# Side-chain replacements in a minibinder against ribonuclease VapC

The target was ribonuclease VapC from Betaproteobacteria, possibly a single domain of the protein. The site was a largely helical surface of nonpolar side chains interspersed with charged ones. All structures and binding outcomes described here were computed, not measured.

Target sequence: MYLLDTNVVSELRKGPRANEGVVSFFAALKPEDIYLAVQTIGELRRGLDTIRGRDDEDQASRVEAWLDLIVTDHAARILGFDLDCAQVWGRLLSPNPRRPIDKQIAAIGLIYNLTVVTRNTADFARTGVRLLNPFT

Starting binder, 87 residues: GFSKEQLEKIEESEKKIKKFARFLLGIFIIFVAAGLDDPNSPFQPPDPDDSKGWVQYDNVDEIEEFGEGFMAMLLERHLDKVKKELQ

The binder met the site with two helices and the intervening loop. Each design was made from, and compared with, the best design so far. Replacements always refer to the binder and were carried forward only where stated.

## Design 1: K16R+A33L

With K16R+A33L, contact with the target was predicted to weaken. In helix 1, position 16 stayed peripheral, while L33 packed against target I51 and V63, which alanine had only grazed. The added packing did not explain the loss.

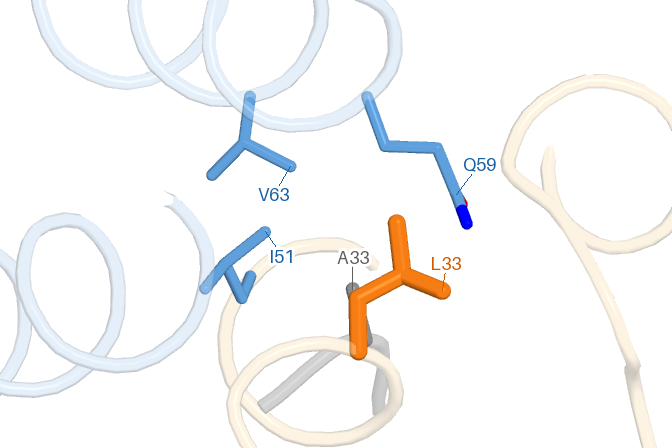
A33L near target I51, Q59 and V63, with the old side chain gray, the new one orange and target residues blue. Only one of the repeated predictions is pictured each time, with dashes for its possible hydrogen bonds; the text goes by what most predictions agree on, which may be fewer bonds.

## Design 2: A33E+V60T

A33E+V60T seemed to diminish predicted affinity. E33 hydrogen-bonded to target Q59 and rested on V63, while position 60, in helix 2, shifted from target Q59 to R62. Both designs that enlarged A33 fared worse, suggesting limited room there, although neither isolated that change.

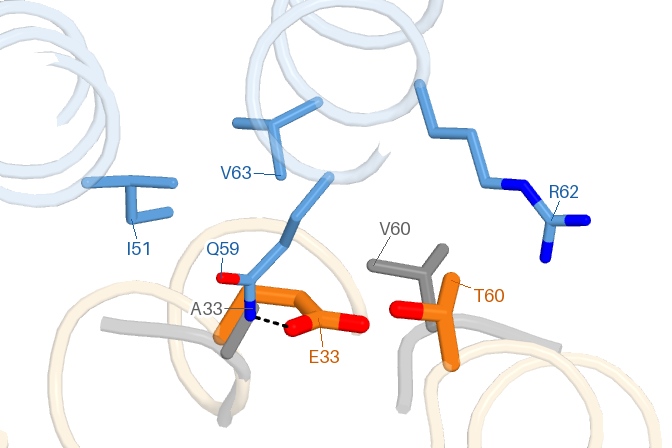
A33E+V60T with target I51, Q59, R62 and V63.

## Design 3: I30Y+F43V

The I30Y+F43V variant was predicted to lose much of its affinity and could not be placed reliably on the target. I30, in helix 1, had nestled among target L44, V63, W66 and L67, whereas loop residue F43 made little contact. Tyrosine may have been too large and polar for that pocket.

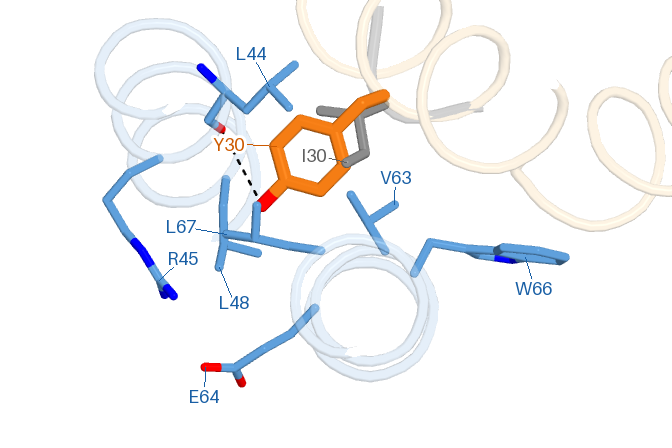
I30Y among target L44, V63, W66 and L67.

## Design 4: F28Y

F28Y likely disfavored complex formation, according to the prediction. Both rings packed from helix 1 against target L12 and R13, so the contacts offered no clear cause. Partial burial of the added hydroxyl may have been costly.

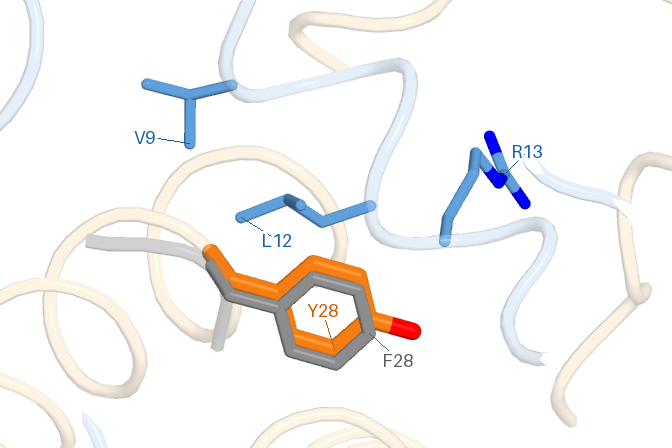
F28Y beside target V9, L12 and R13.

## Design 5: G26R+L74S

G26R+L74S was a large predicted loss for binding, with no dependable bound arrangement. G26, in helix 1, had lain near target W66 and I70, where arginine might clash. L74, in helix 2, had covered target F26 and A27, nonpolar packing that serine would supply poorly.

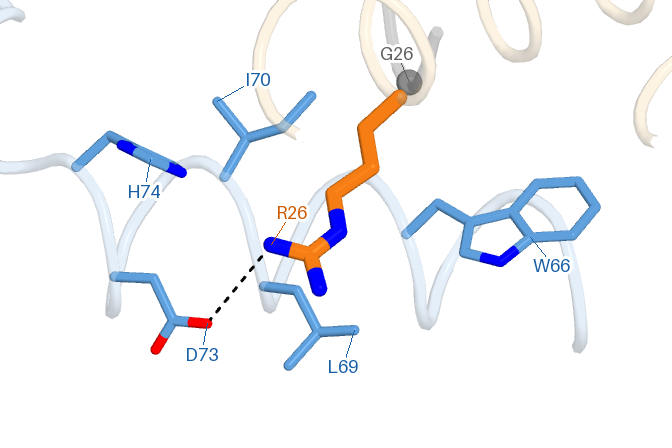
G26R near target W66, I70 and H74.

## Design 6: F23D+F70Y

Our model suggested that F23D+F70Y severely hindered recognition of the target, leaving the binder's placement uncertain. F23, in helix 1, had contacted target L36, I70, H74 and R77, and F70, in helix 2, target L12 and V23. Burying a charged aspartate was a plausible penalty, though the tyrosine could have contributed.

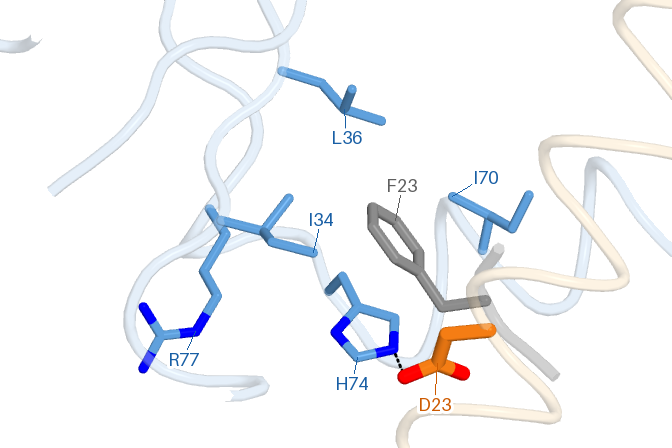
F23D among target L36, I70, H74 and R77.

## Design 7: I17Y

With I17Y, contact with the target was expected to strengthen. Isoleucine in helix 1 had scarcely reached target P31. Tyrosine packed against it and hydrogen-bonded to the backbone of target F26, apparently anchoring this edge of the site through both ring and hydroxyl. The replacement was carried forward.

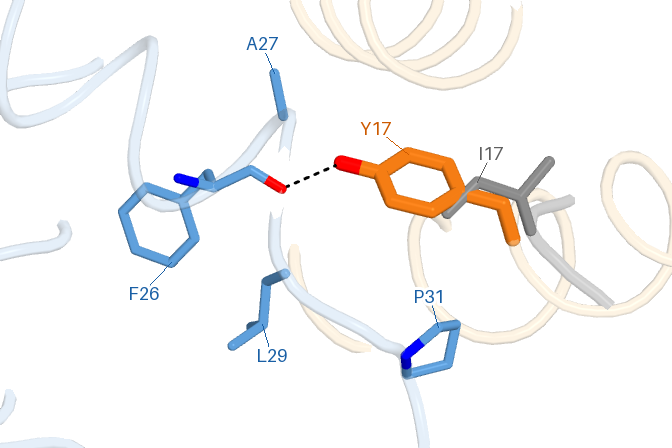
I17Y with target F26, A27, L29 and P31.

## Design 8: K52E+K81N

K52E+K81N seemed to leave predicted affinity intact. Loop position 52 lost a glancing contact with target K14, and position 81, in helix 2, loosened its contact with target A28. Neither lysine side chain appeared important.

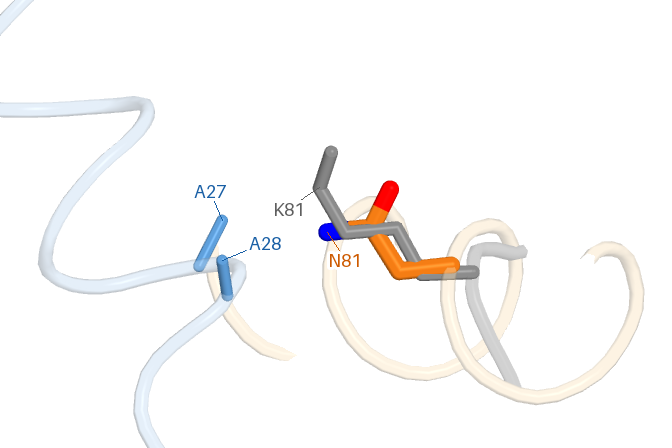
K81N beside target A27 and A28.

## Design 9: Y57F+F70M

The Y57F+F70M variant was predicted to gain affinity. Loop residue F57 packed against target R13, which tyrosine had only brushed, and M70 kept the contacts with target L12 and G15. Removal of the hydroxyl or methionine's flexibility may have improved the fit. Both replacements were carried forward.

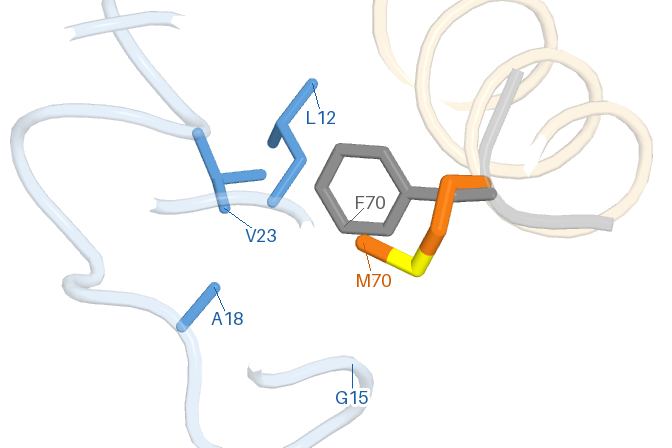
F70M near target L12, G15, A18 and V23.

## Design 10: Y17R+H78E

In the model, Y17R+H78E likely disfavored complex formation, by a large margin. R17 hydrogen-bonded to the target backbone at F26 and L29 but no longer covered P31. In helix 2, E78 lacked histidine's hydrogen bond to the backbone of target A27. Either loss could have outweighed the new contacts.

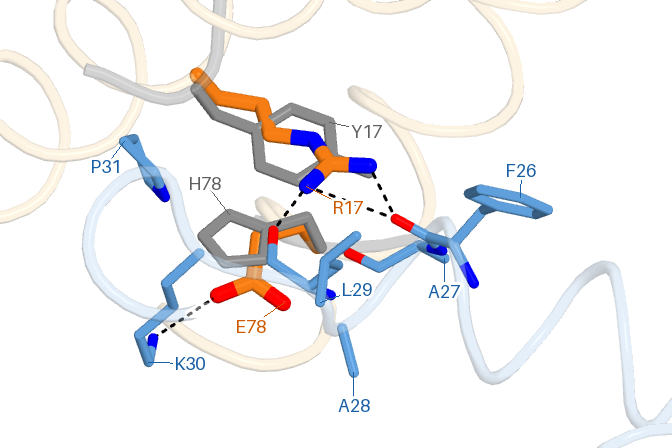
Y17R+H78E with target F26, A27, L29 and P31.

## Design 11: K81A

K81A was computed to be binding-neutral. Alanine gave up the packing against target A28, supporting the inference from design 8 that this contact was dispensable.

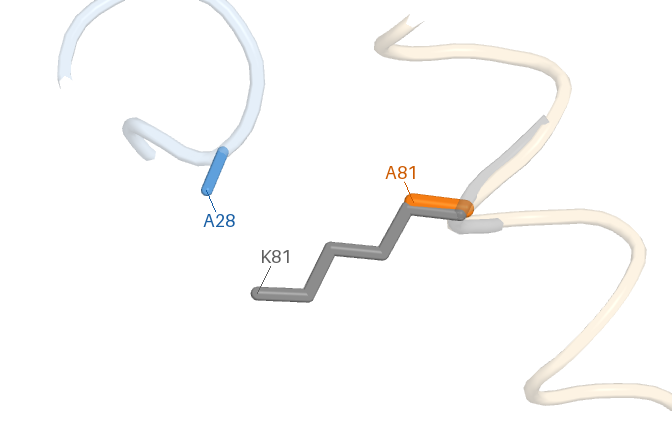
K81A beside target A28.

## Design 12: L36Y+F43V

Our model suggested that L36Y+F43V did not appreciably affect recognition of the target. Neither new loop residue made a persistent contact, and F43 had only skimmed target E43 and R46. This tolerance of F43V pointed to I30Y as the likelier problem in design 3.

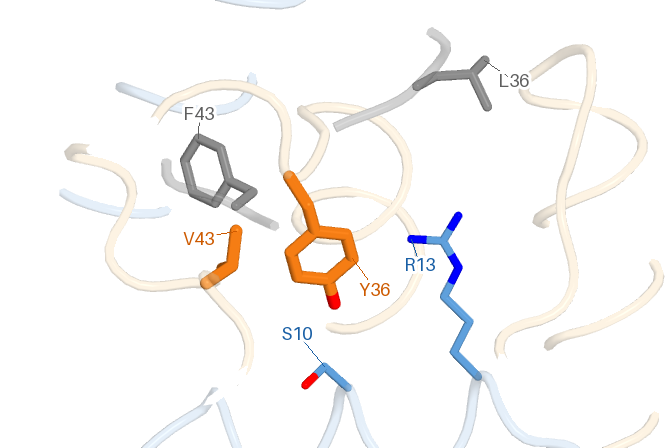
L36Y+F43V near target S10 and R13, with the old binder overlaid on the new pose.

## Design 13: R22M+N59H

With R22M+N59H, contact with the target was expected to persist essentially unchanged. M22, in helix 1, lay against target W66 as arginine had, suggesting that the aliphatic chain mattered more than the charge. Loop position 59 remained in marginal contact with target Q59.

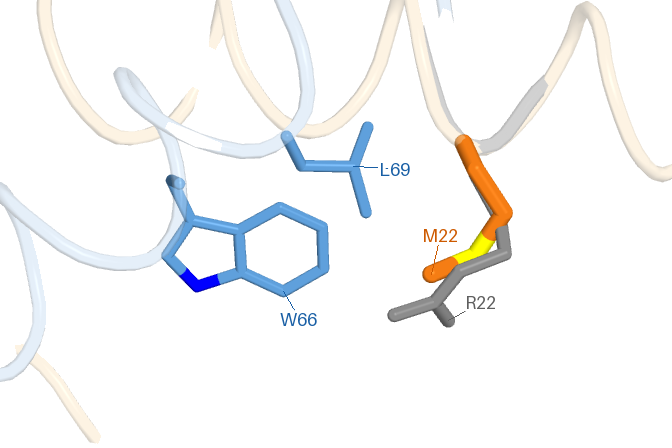
R22M beside target W66 and L69.

## Design 14: F23Y+I27M

F23Y+I27M seemed to diminish modelled affinity. Y23 kept target I70 and H74 but lost L36 and R77, while M27, one helical turn away, kept target V9 and L36 but lost T6. Poorer packing at the center of the interface was a probable cause, attributable to either replacement.

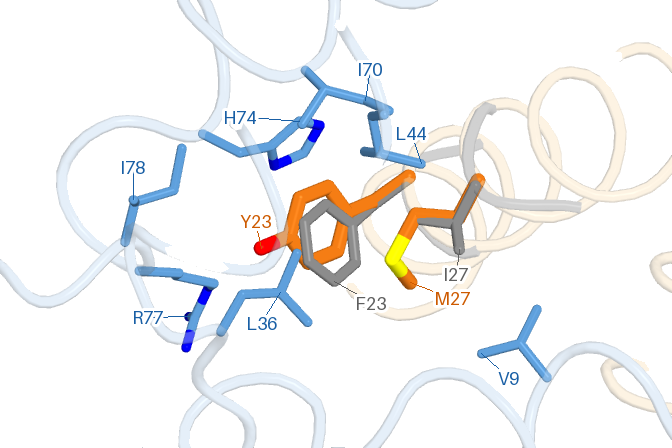
F23Y+I27M among target V9, L36, I70, H74 and R77.

## Design 15: F31M+G35A

The F31M+G35A variant was expected to gain affinity. In helix 1, M31 kept the contact with target T6 and exchanged polar S10 for nonpolar V9. A35 made only light contact with target R13 and R54, but alanine may have steadied the helix. Binder F43 also gained packing against target L44. Both replacements were carried forward.

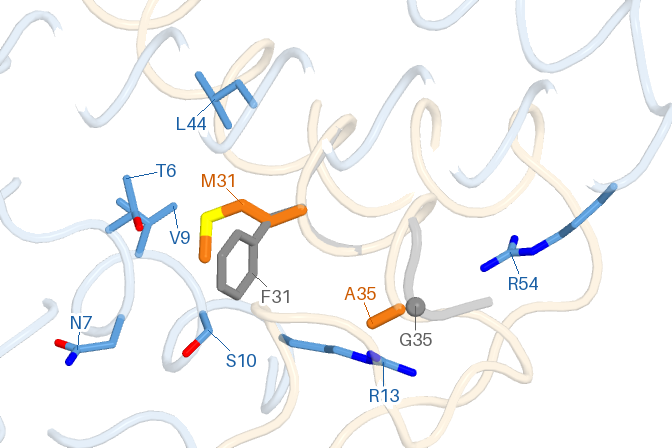
F31M+G35A with target T6, V9, S10, R13 and R54.

## Design 16: I29Q

I29Q likely disfavored formation of the modelled complex. Glutamine in helix 1 still lay against target W66, but binder R22 lost its contact with that ring. A polar amide presumably suited the indole less well than isoleucine's hydrocarbon.

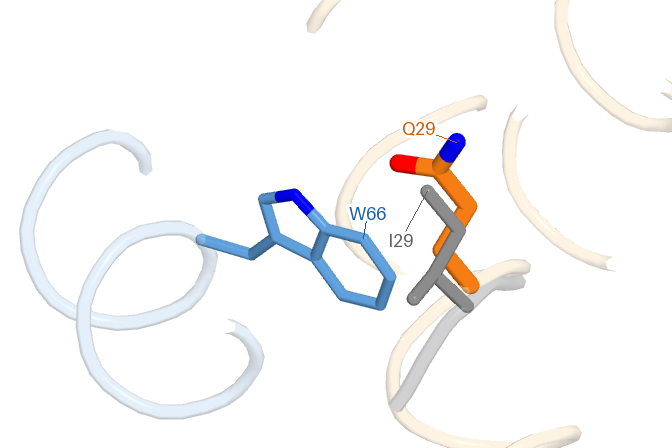
I29Q beside target W66.

## Design 17: Y17L+L25N

Y17L+L25N was a predicted loss for binding. L17 retained packing against target P31 but could not hydrogen-bond to the backbone of target F26. N25, also in helix 1, largely withdrew from target W66. Either change could have accounted for the decline.

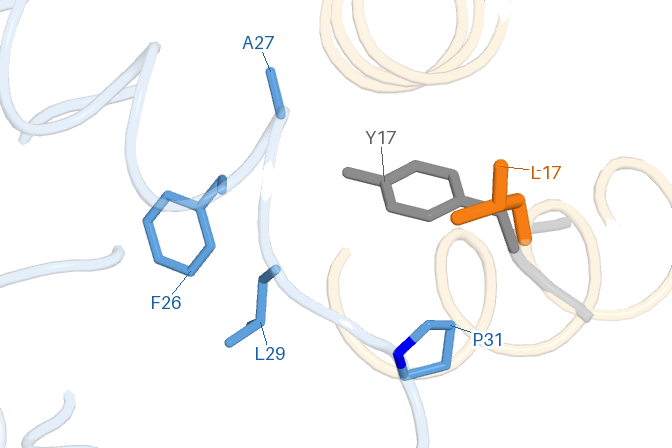
Y17L with target F26, A27, L29 and P31.

## Design 18: M31V

Our model suggested that M31V left recognition of the target about the same. Valine kept the contact with target T6 but not V9. Reaching V9 was therefore unlikely to be the sole explanation for the gain in design 15.

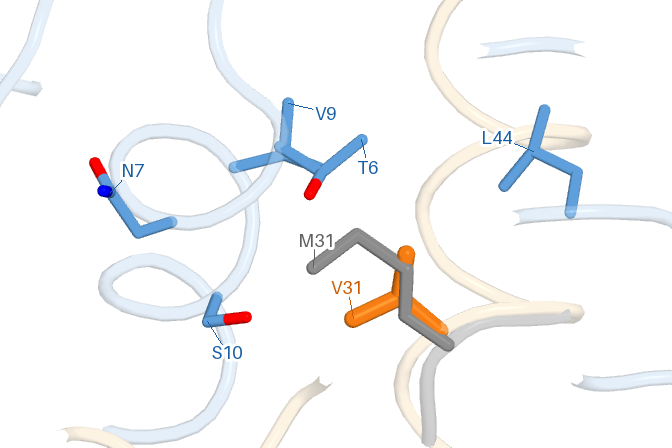
M31V near target T6, V9 and L44.

## Design 19: F23M

With F23M, contact with the target was predicted to remain about as strong. Methionine lost target R77 but kept L36, I70 and H74. Together with designs 6 and 14, this suggested that position 23 called for nonpolar bulk, with or without a ring.

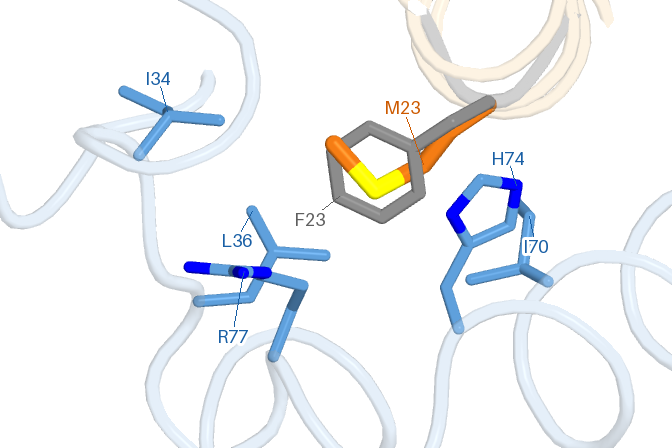
F23M among target L36, I70, H74 and R77.

## The best design and the target's preferences

Design 15 was the best overall. It carried I17Y+F31M+G35A+Y57F+F70M and was predicted to bind far better than the start, through a confidently modelled interface.

Final sequence: GFSKEQLEKIEESEKKYKKFARFLLGIFIIMVAAALDDPNSPFQPPDPDDSKGWVQFDNVDEIEEFGEGMMAMLLERHLDKVKKELQ

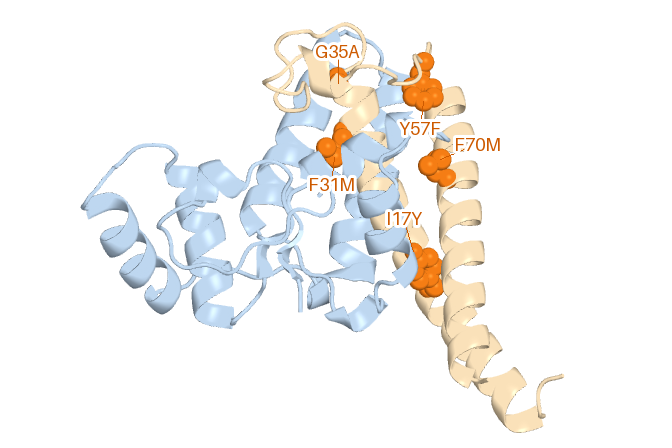
The final complex, with the target pale blue, the binder pale orange and side chains that differ from the start as orange spheres.

The predictions favored a nonpolar face on binder helix 1: phenylalanine or methionine at 23 and isoleucine at 27 against target L36, phenylalanine at 28 against target L12 and R13, and L25, I29 and I30 around target W66. At the edge, they favored tyrosine at 17, which combined packing with a hydrogen bond to the target backbone. Binder M31 with A35, and F57 with M70, were favored as pairs, and valine served about equally at 31. Binder positions 22, 36, 43, 52, 59 and 81 tolerated the replacements tried.

The predictions argued against added polarity on the packing face, most directly at binder positions 28 and 29. Paired replacements also cautioned against polar or charged residues at 23, 25 and 74, larger side chains at 26, 30 and 33, and charged residues in place of Y17 and H78.